User: How can a nanobody grip a largely helical surface where charged side chains, which are costly to strip of water, lie beside oily ones? The target is tRNA pseudouridine synthase A from Magnetococcaceae.

Target sequence: MSGGKRLKQVGLQRFRITVEFDGSAFSGWQSQQNAPSVQQALEQALAPLHNEPIRVHGSGRTDAGVHATGQVAHFDAPAHRDAATYLRILNVRTPHSIAVLACQPVAESFHARYDAYYRQYLYRINTRKIPPALERSRVWHYPYLLDAERLAEASALLLGTHDFSSFRAAGCQSKSPVKFMRLIQWQQRGDEWQVSIGANAFLQHMVRNLVGTLVLVGKGDWPVARVAELLAARDRVQAGPTAPAWGLYLTHICYPGDQGEPCPPITPKI

Starting nanobody: QVQLQESGGGLVQAGGSLRLSCAASGSSISNNVAGWYRQAPGKQREFVAISFLEITNYAGSVKGRFTISRDNAKNTVYLQMNSLEPEDTAVYYCNVLINDKRYWGQGTQVTVSA

Folding the sequences together gives this model.
Amino acid sequence: MSGGKRLKQVGLQRFRITVEFDGSAFSGWQSQQNAPSVQQALEQALAPLHNEPIRVHGSGRTDAGVHATGQVAHFDAPAHRDAATYLRILNVRTPHSIAVLACQPVAESFHARYDAYYRQYLYRINTRKIPPALERSRVWHYPYLLDAERLAEASALLLGTHDFSSFRAAGCQSKSPVKFMRLIQWQQRGDEWQVSIGANAFLQHMVRNLVGTLVLVGKGDWPVARVAELLAARDRVQAGPTAPAWGLYLTHICYPGDQGEPCPPITPKI
Amino acid sequence: QVQLQESGGGLVQAGGSLRLSCAASGSSISNNVAGWYRQAPGKQREFVAISFLEITNYAGSVKGRFTISRDNAKNTVYLQMNSLEPEDTAVYYCNVLINDKRYWGQGTQVTVSA
Repeated sequence: MSGGKRLKQVGLQRFRITVEFDGSAFSGWQSQQNAPSVQQALEQALAPLHNEPIRVHGSGRTDAGVHATGQVAHFDAPAHRDAATYLRILNVRTPHSIAVLACQPVAESFHARYDAYYRQYLYRINTRKIPPALERSRVWHYPYLLDAERLAEASALLLGTHDFSSFRAAGCQSKSPVKFMRLIQWQQRGDEWQVSIGANAFLQHMVRNLVGTLVLVGKGDWPVARVAELLAARDRVQAGPTAPAWGLYLTHICYPGDQGEPCPPITPKI
Repeated sequence: QVQLQESGGGLVQAGGSLRLSCAASGSSISNNVAGWYRQAPGKQREFVAISFLEITNYAGSVKGRFTISRDNAKNTVYLQMNSLEPEDTAVYYCNVLINDKRYWGQGTQVTVSA
């Protein structure tokens, strides 16, 4: 809320939504000229419902082609409609590549971006020699054997608070490269490998850059110790290539007060 | 001819503590990745802890209860296990990566009774 007026005084209510989307239909979350975005589709669906534009504020941007099963956003809209009505309208008026899974009223102090203390992604890799047909836009086809113990060890060396400059995009404008990595966990189911990656926040391309490096260790091309050396190097050029966007899914965003979810406790620093 | 010899396993009541040791011979561990794994009956071997230089980290299920450490003069890796639970019952294996080649100990049994 800006410092001008309270929402109640102008007949508005803040709503929180959970959004699933197929990233292949979009040039990312953020509205841009001459390209489809998830934010624009949501704002266009809400536009007829108020005499002023309704802005939709996401918990963070996602790159072009990146998917989501649990993006969170908020918007302020006329309070005379309830959350169930907004949920219905959003699903009727957005493309089939977007599904709004939940809508609930929240306090006007709630902010989808600034109140989030934890974000989690899933990355999907298919290691079958023959490329997948049905999942082509959903997984990274990486036709190599991966070593589970090497992946676990390299992932464990990346946990905790570190300077992740070696894994940021060249154009990344984040104020601090220091992040608190809370989760990197691999699972294999047949030919598919999945990694869940969770931190307080991420630098631009950071998850995809981490995955790009970790598969080189898992394949055996890079030693396990390399990831610790990369943290110390603070040099993106030394890290592995950026993994494709279409394997990446934003799955969870956690706020103070969320219950019984994969959300880790809010712990004091140190 | 790198060899790892584990010791310190045994039977302990829930809430108790054990300290596992892994003595290495044939090569120095001081600049090499070292860690601990465990395997319960009928389950896959799972990661427990890792140490490399100034970095130590743990599986989520043991963080805060287990501590990996080293004594470079004795060429030995330790796992201090506190607040043990029956779910910690397993064979514990140390391993070391020397020139990125993995070496395993023979394992030591830890049994935690209710």

Expert: In general, by pairing the charges and covering the oily patches with side chains that fit. All structures and binding effects here come from computation, not from experiment. Residues are numbered sequentially along each chain, not by an antibody scheme. Each trial changes the binder and is compared with the running best, initially the starting design.

User: With Asp100→Ala/Arg102→Ser, is the complex more or less stable?

Expert: Much less stable, by prediction. In the binder's CDR3 loop, Asp100 forms a salt bridge with target Arg150, rests against Pro223 and hydrogen-bonds to the Val224 backbone. Binder Arg102 pairs with the target's Glu149 and Glu153. Neither replacement carries a charge, and no reliable pose emerges.

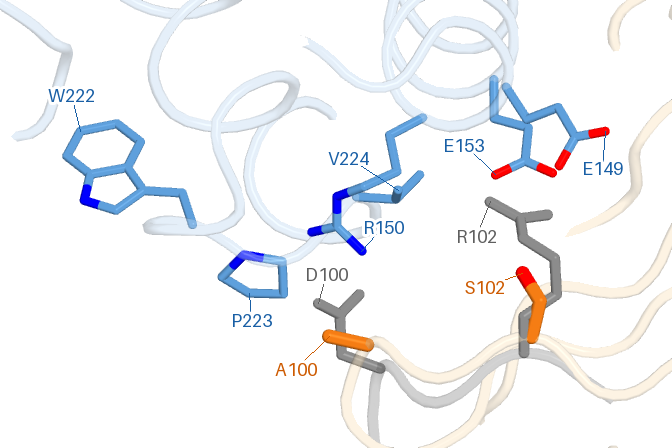
Asp100→Ala/Arg102→Ser on the earlier pose near target Glu149, Arg150 and Glu153, with old side chains gray, new ones orange and target residues blue. The close-ups each come from a single predicted structure, whose polar contacts are dashed; only those that persist from model to model count as bonds in the text.

User: Does Arg102→Ser alone make the binder hold on more firmly?

Expert: No, the predicted hold is far weaker. Serine hydrogen-bonds to target Glu153 but cannot replace the salt bridges. The pose shifts: binder Tyr37 loses Glu149 and its hydrogen bond to Glu153, and binder Ile50 leaves Glu153, though binder Asn57 gains a bond to the target's Leu157 backbone. This acidic patch seems to need a positive partner.

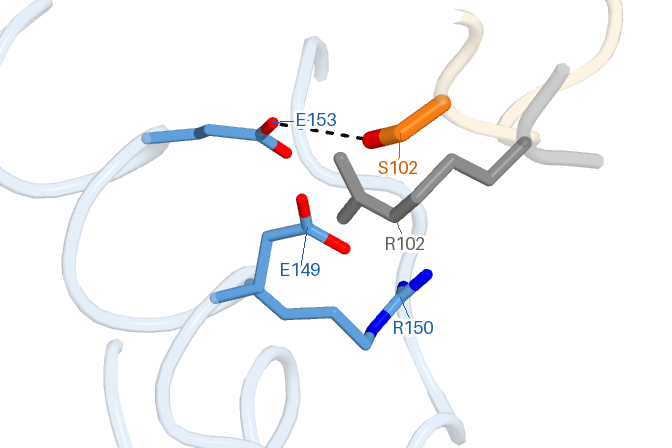
Arg102→Ser beside target Glu149, Arg150 and Glu153.

User: Does Asp100→Lys disrupt association?

Expert: Yes, severely, in the prediction, and the binder cannot be placed with confidence. Lysine would bring a positive charge toward target Arg150, and it cannot accept a backbone hydrogen bond as aspartate can.

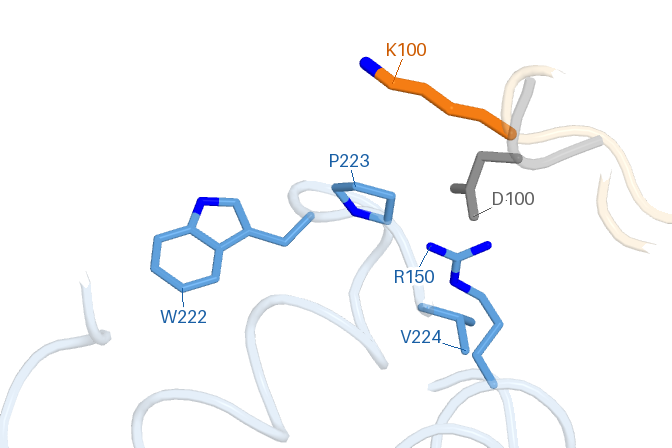
Asp100→Lys on the earlier pose near target Arg150, Pro223 and Val224.

User: What does Ile55→Val do to stability?

Expert: The modelled complex is far less stable, with no dependable pose. Ile55, in CDR2, lies against target Leu157. Valine is a carbon shorter and may fall short of it, though that contact hardly explains so large an effect.

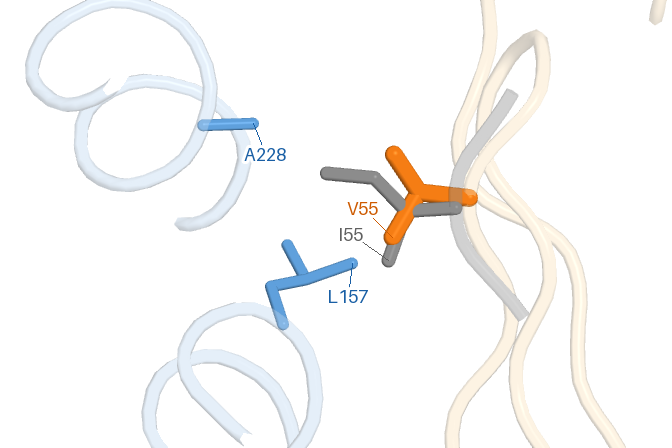
Ile55→Val on the earlier pose near target Leu157 and Ala228.

User: Is the grip firmer with Ile50→Val/Asp100→Ser?

Expert: No, it is expected to be much looser, and the placement is uncertain. CDR2's Ile50 covers target Glu153, Ala156 and Leu157. Valine offers less surface, while serine gives up the charge facing target Arg150. Either change could be responsible.

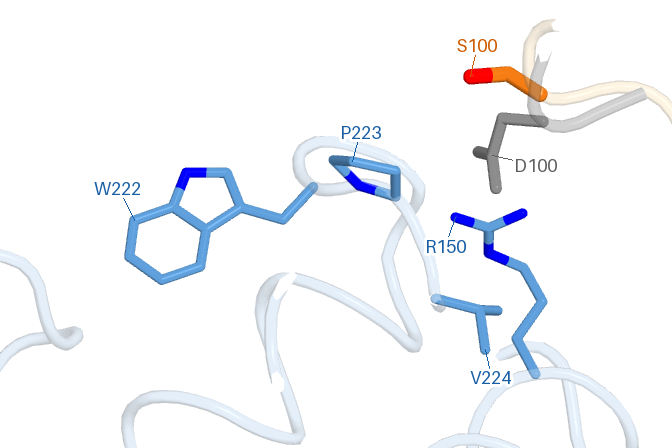
Asp100→Ser on the earlier pose near target Arg150, Pro223 and Val224.

User: Does Ile50→Lys/Phe52→Thr interfere with association?

Expert: Yes, the prediction shows heavy disruption and no trustworthy pose. Lysine might reach target Glu153, but it would also put a charge beside oily Leu157. Threonine removes the CDR2 ring that covers target Ala225 and Ala228. Both plausibly spoil hydrophobic packing.

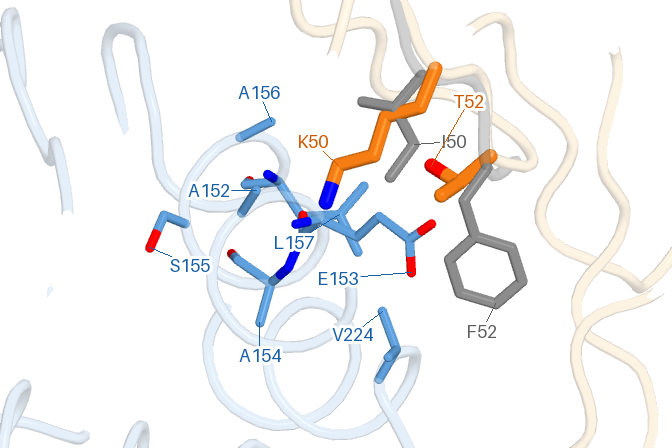
Ile50→Lys/Phe52→Thr on the earlier pose near target Glu153, Ala156 and Leu157.

User: Is the complex more or less stable with Leu97→Val/Asp100→Tyr?

Expert: Far less stable, as computed, without a convincing pose. CDR3's Leu97 touches target Val224, and valine has less reach. Tyrosine puts a neutral ring where a carboxylate meets target Arg150. Their separate effects are unknown.

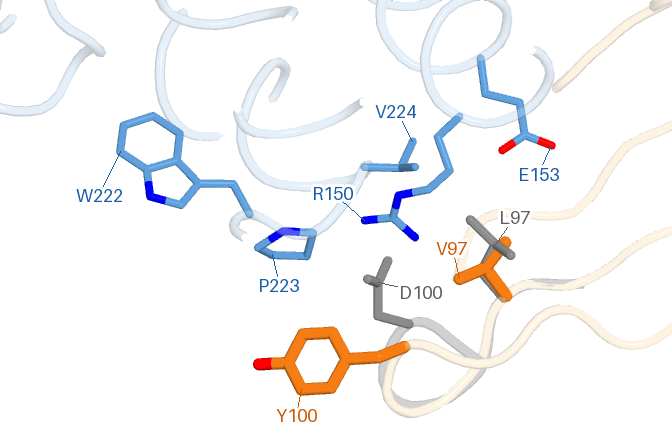
Leu97→Val/Asp100→Tyr on the earlier pose near target Arg150, Pro223 and Val224.

User: Does Asp100→Trp tighten the hold?

Expert: No, the predicted hold weakens greatly, and the binder finds no definite position. Tryptophan could in principle stack on target Pro223, but it lacks the charge and the hydrogen-bond acceptors. As with lysine, losing the small acidic group is a likely cause.

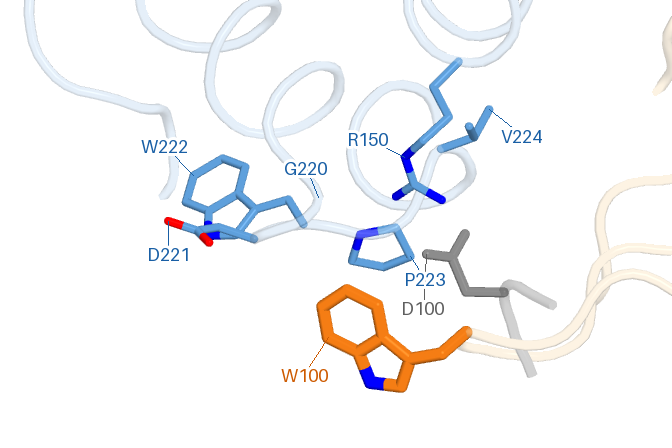
Asp100→Trp near target Arg150, Trp222, Pro223 and Val224.

User: Is association disrupted by Asp100→Glu/Arg102→Gln?

Expert: Yes, strongly, according to the model, which settles on no pose. Glutamate keeps the charge for target Arg150 but carries it farther out, and glutamine cannot form salt bridges with target Glu149 and Glu153. Losing Arg102 is already costly by itself, so glutamate cannot be judged separately.

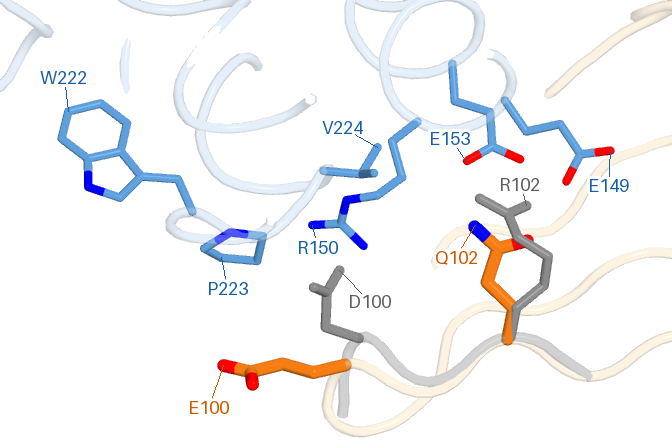
Asp100→Glu/Arg102→Gln on the earlier pose near target Glu149, Arg150 and Glu153.

User: How stable is the complex with Val33→Leu/Asp100→Tyr?

Expert: Predicted stability drops steeply, and the pose is unresolved. Val33, in CDR1, touches target Ala225, and leucine would alter the shape of that contact. But tyrosine again removes the partner of target Arg150, so little can be said about leucine.

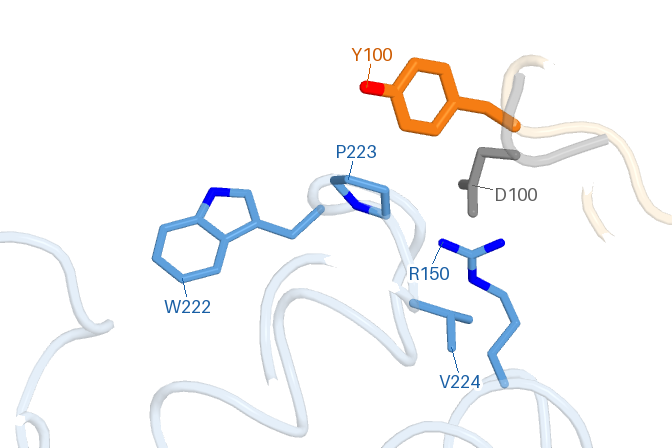
Asp100→Tyr on the earlier pose near target Arg150, Pro223 and Val224.

User: Would Asn57→Tyr/Leu97→His give a firmer hold?

Expert: No, a much weaker one is predicted, with no credible placement. CDR2's Asn57 nestles against target Ala156 and Leu159 and hydrogen-bonds to their backbone, which bulky tyrosine probably cannot mimic. Histidine would set a polar ring against target Val224. Either could contribute.

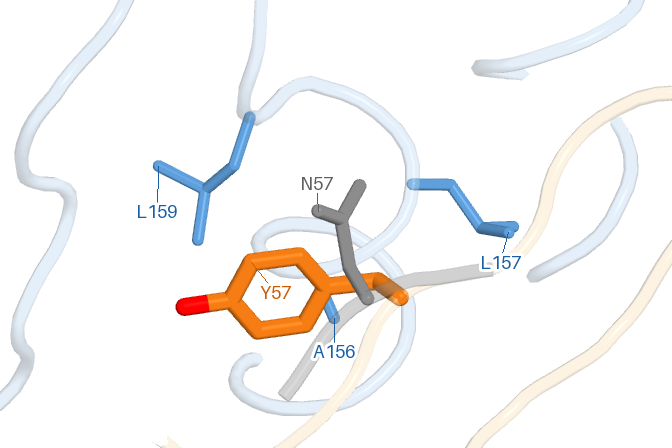
Asn57→Tyr near target Ala156, Leu157 and Leu159.

User: Does Ile55→Thr/Asp100→Met upset association?

Expert: Yes, greatly, in the prediction, and the binder docks differently. Thr55 only grazes target Arg182 and Leu183, whereas Ile55 rests on Leu157. Met100 lies on target Thr161, His162 and Val178 instead of pairing with Arg150. The new contacts apparently do not make up for the original ones.

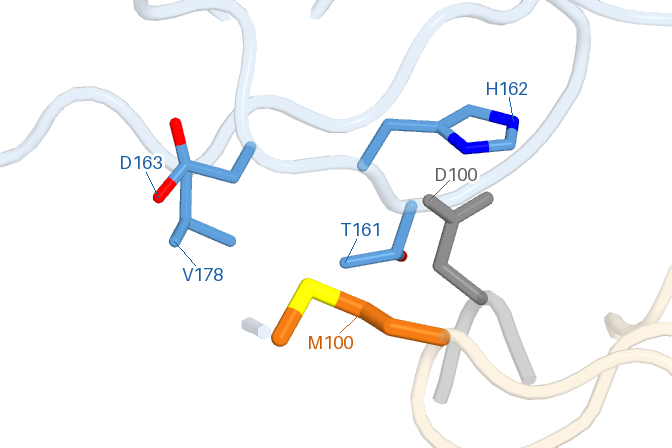
Asp100→Met, with the old binder laid onto the new pose, near target Thr161, His162 and Val178.

User: Does Val33→Ile make the complex more or less stable?

Expert: More stable, by prediction, and it becomes the running best. Isoleucine keeps the contact with target Ala225 and also reaches Val224, while binder Phe52 now touches target Leu157. The extra carbon probably fills spare room in the oily patch while preserving valine's branched shape.

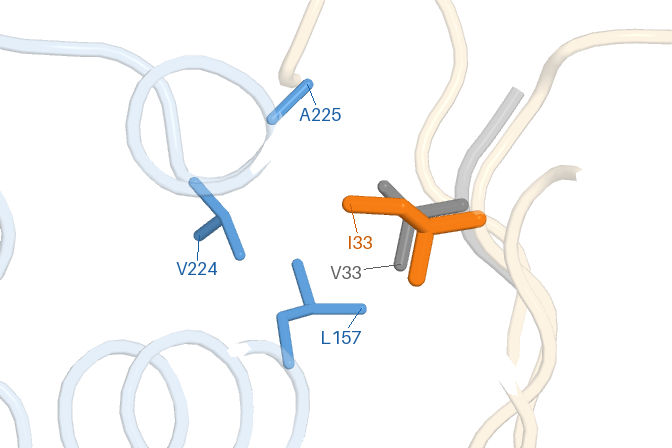
Val33→Ile beside target Leu157, Val224 and Ala225.

User: On that design, does Ala34→Met strengthen the hold?

Expert: No, the computed hold is weaker, so Ala34 stays. Neither side chain at this CDR1 position has lasting contact with the target, so the contacts do not explain the result.

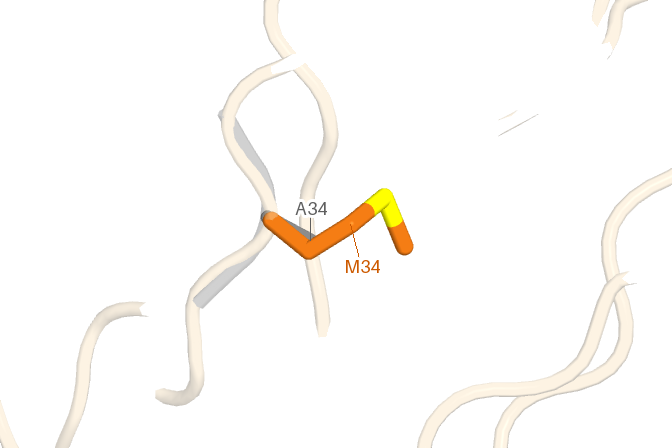
Ala34→Met, with no target residue close enough to draw.

User: Does Phe52→Leu disrupt association?

Expert: Yes, the predicted disruption is large, so Phe52 stays. Leucine keeps the contact with target Leu157 but loses Ala225 and Ala228. Small alanines leave room on the helix surface, and a broad ring seems better able to span it.

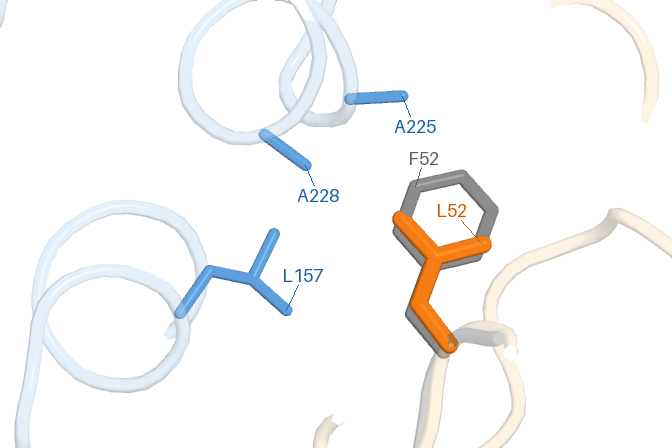
Phe52→Leu beside target Leu157, Ala225 and Ala228.

User: Is the complex more or less stable with Glu54→Asp/Thr56→Ile?

Expert: More stable, as modelled, and both changes join the running best. Neither CDR2 position steadily touches the target, before or after. However, binder Ile55 gains target His162 and Ala228, and binder Asn57 adds a hydrogen bond to the target's Leu157 backbone, while framework Tyr37 loses target Glu149 and Glu153. The loop may seat itself better, but neither change can be credited alone.

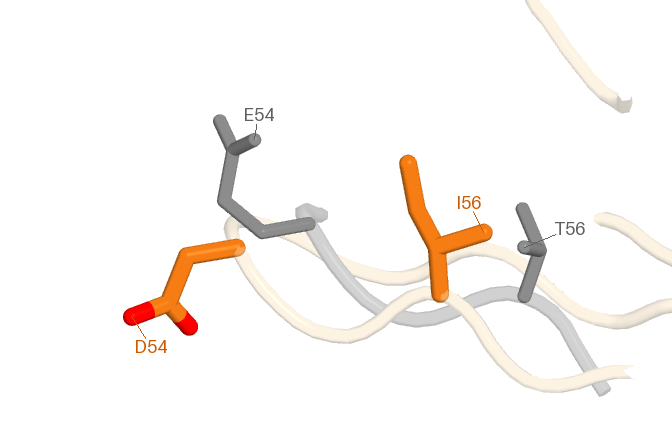
Glu54→Asp/Thr56→Ile, with no target residue close enough to draw.

User: Which design is best overall?

Expert: The one carrying Val33→Ile/Glu54→Asp/Thr56→Ile. It is predicted to bind far better than the start, with a confidently modelled interface.

Final sequence: QVQLQESGGGLVQAGGSLRLSCAASGSSISNNIAGWYRQAPGKQREFVAISFLDIINYAGSVKGRFTISRDNAKNTVYLQMNSLEPEDTAVYYCNVLINDKRYWGQGTQVTVSA

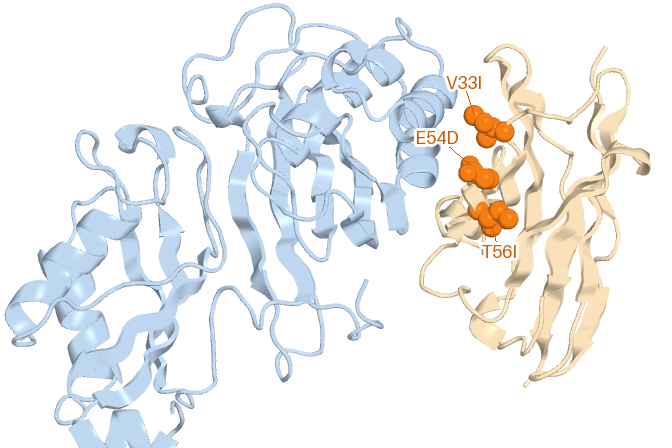
The final complex, with the target pale blue, the binder pale orange and the changed side chains as orange spheres.

User: What does this target want from a binder?

Expert: The predictions favor matched charges beside close hydrophobic packing. On the charged side, that means binder Asp100 facing target Arg150 and the Val224 backbone, and binder Arg102 facing target Glu149 and Glu153.

Over the target's Leu157, Val224, Ala225 and Ala228, they favor isoleucine at binder positions 33 and 55 and an aromatic ring at 52. Binder Ile50 and Leu97 add packing and Asn57 bonds to the target backbone, though these are tested only in combination. Binder Phe47 on target Ala156 and binder Asn95, bonded to target Glu153, go untested. Just outside the interface, Asp54 and Ile56 are favored as a pair.

The predictions argue against removing or reversing the CDR3 charges, shrinking the hydrophobic side chains at 52 and 55, and putting methionine at 34.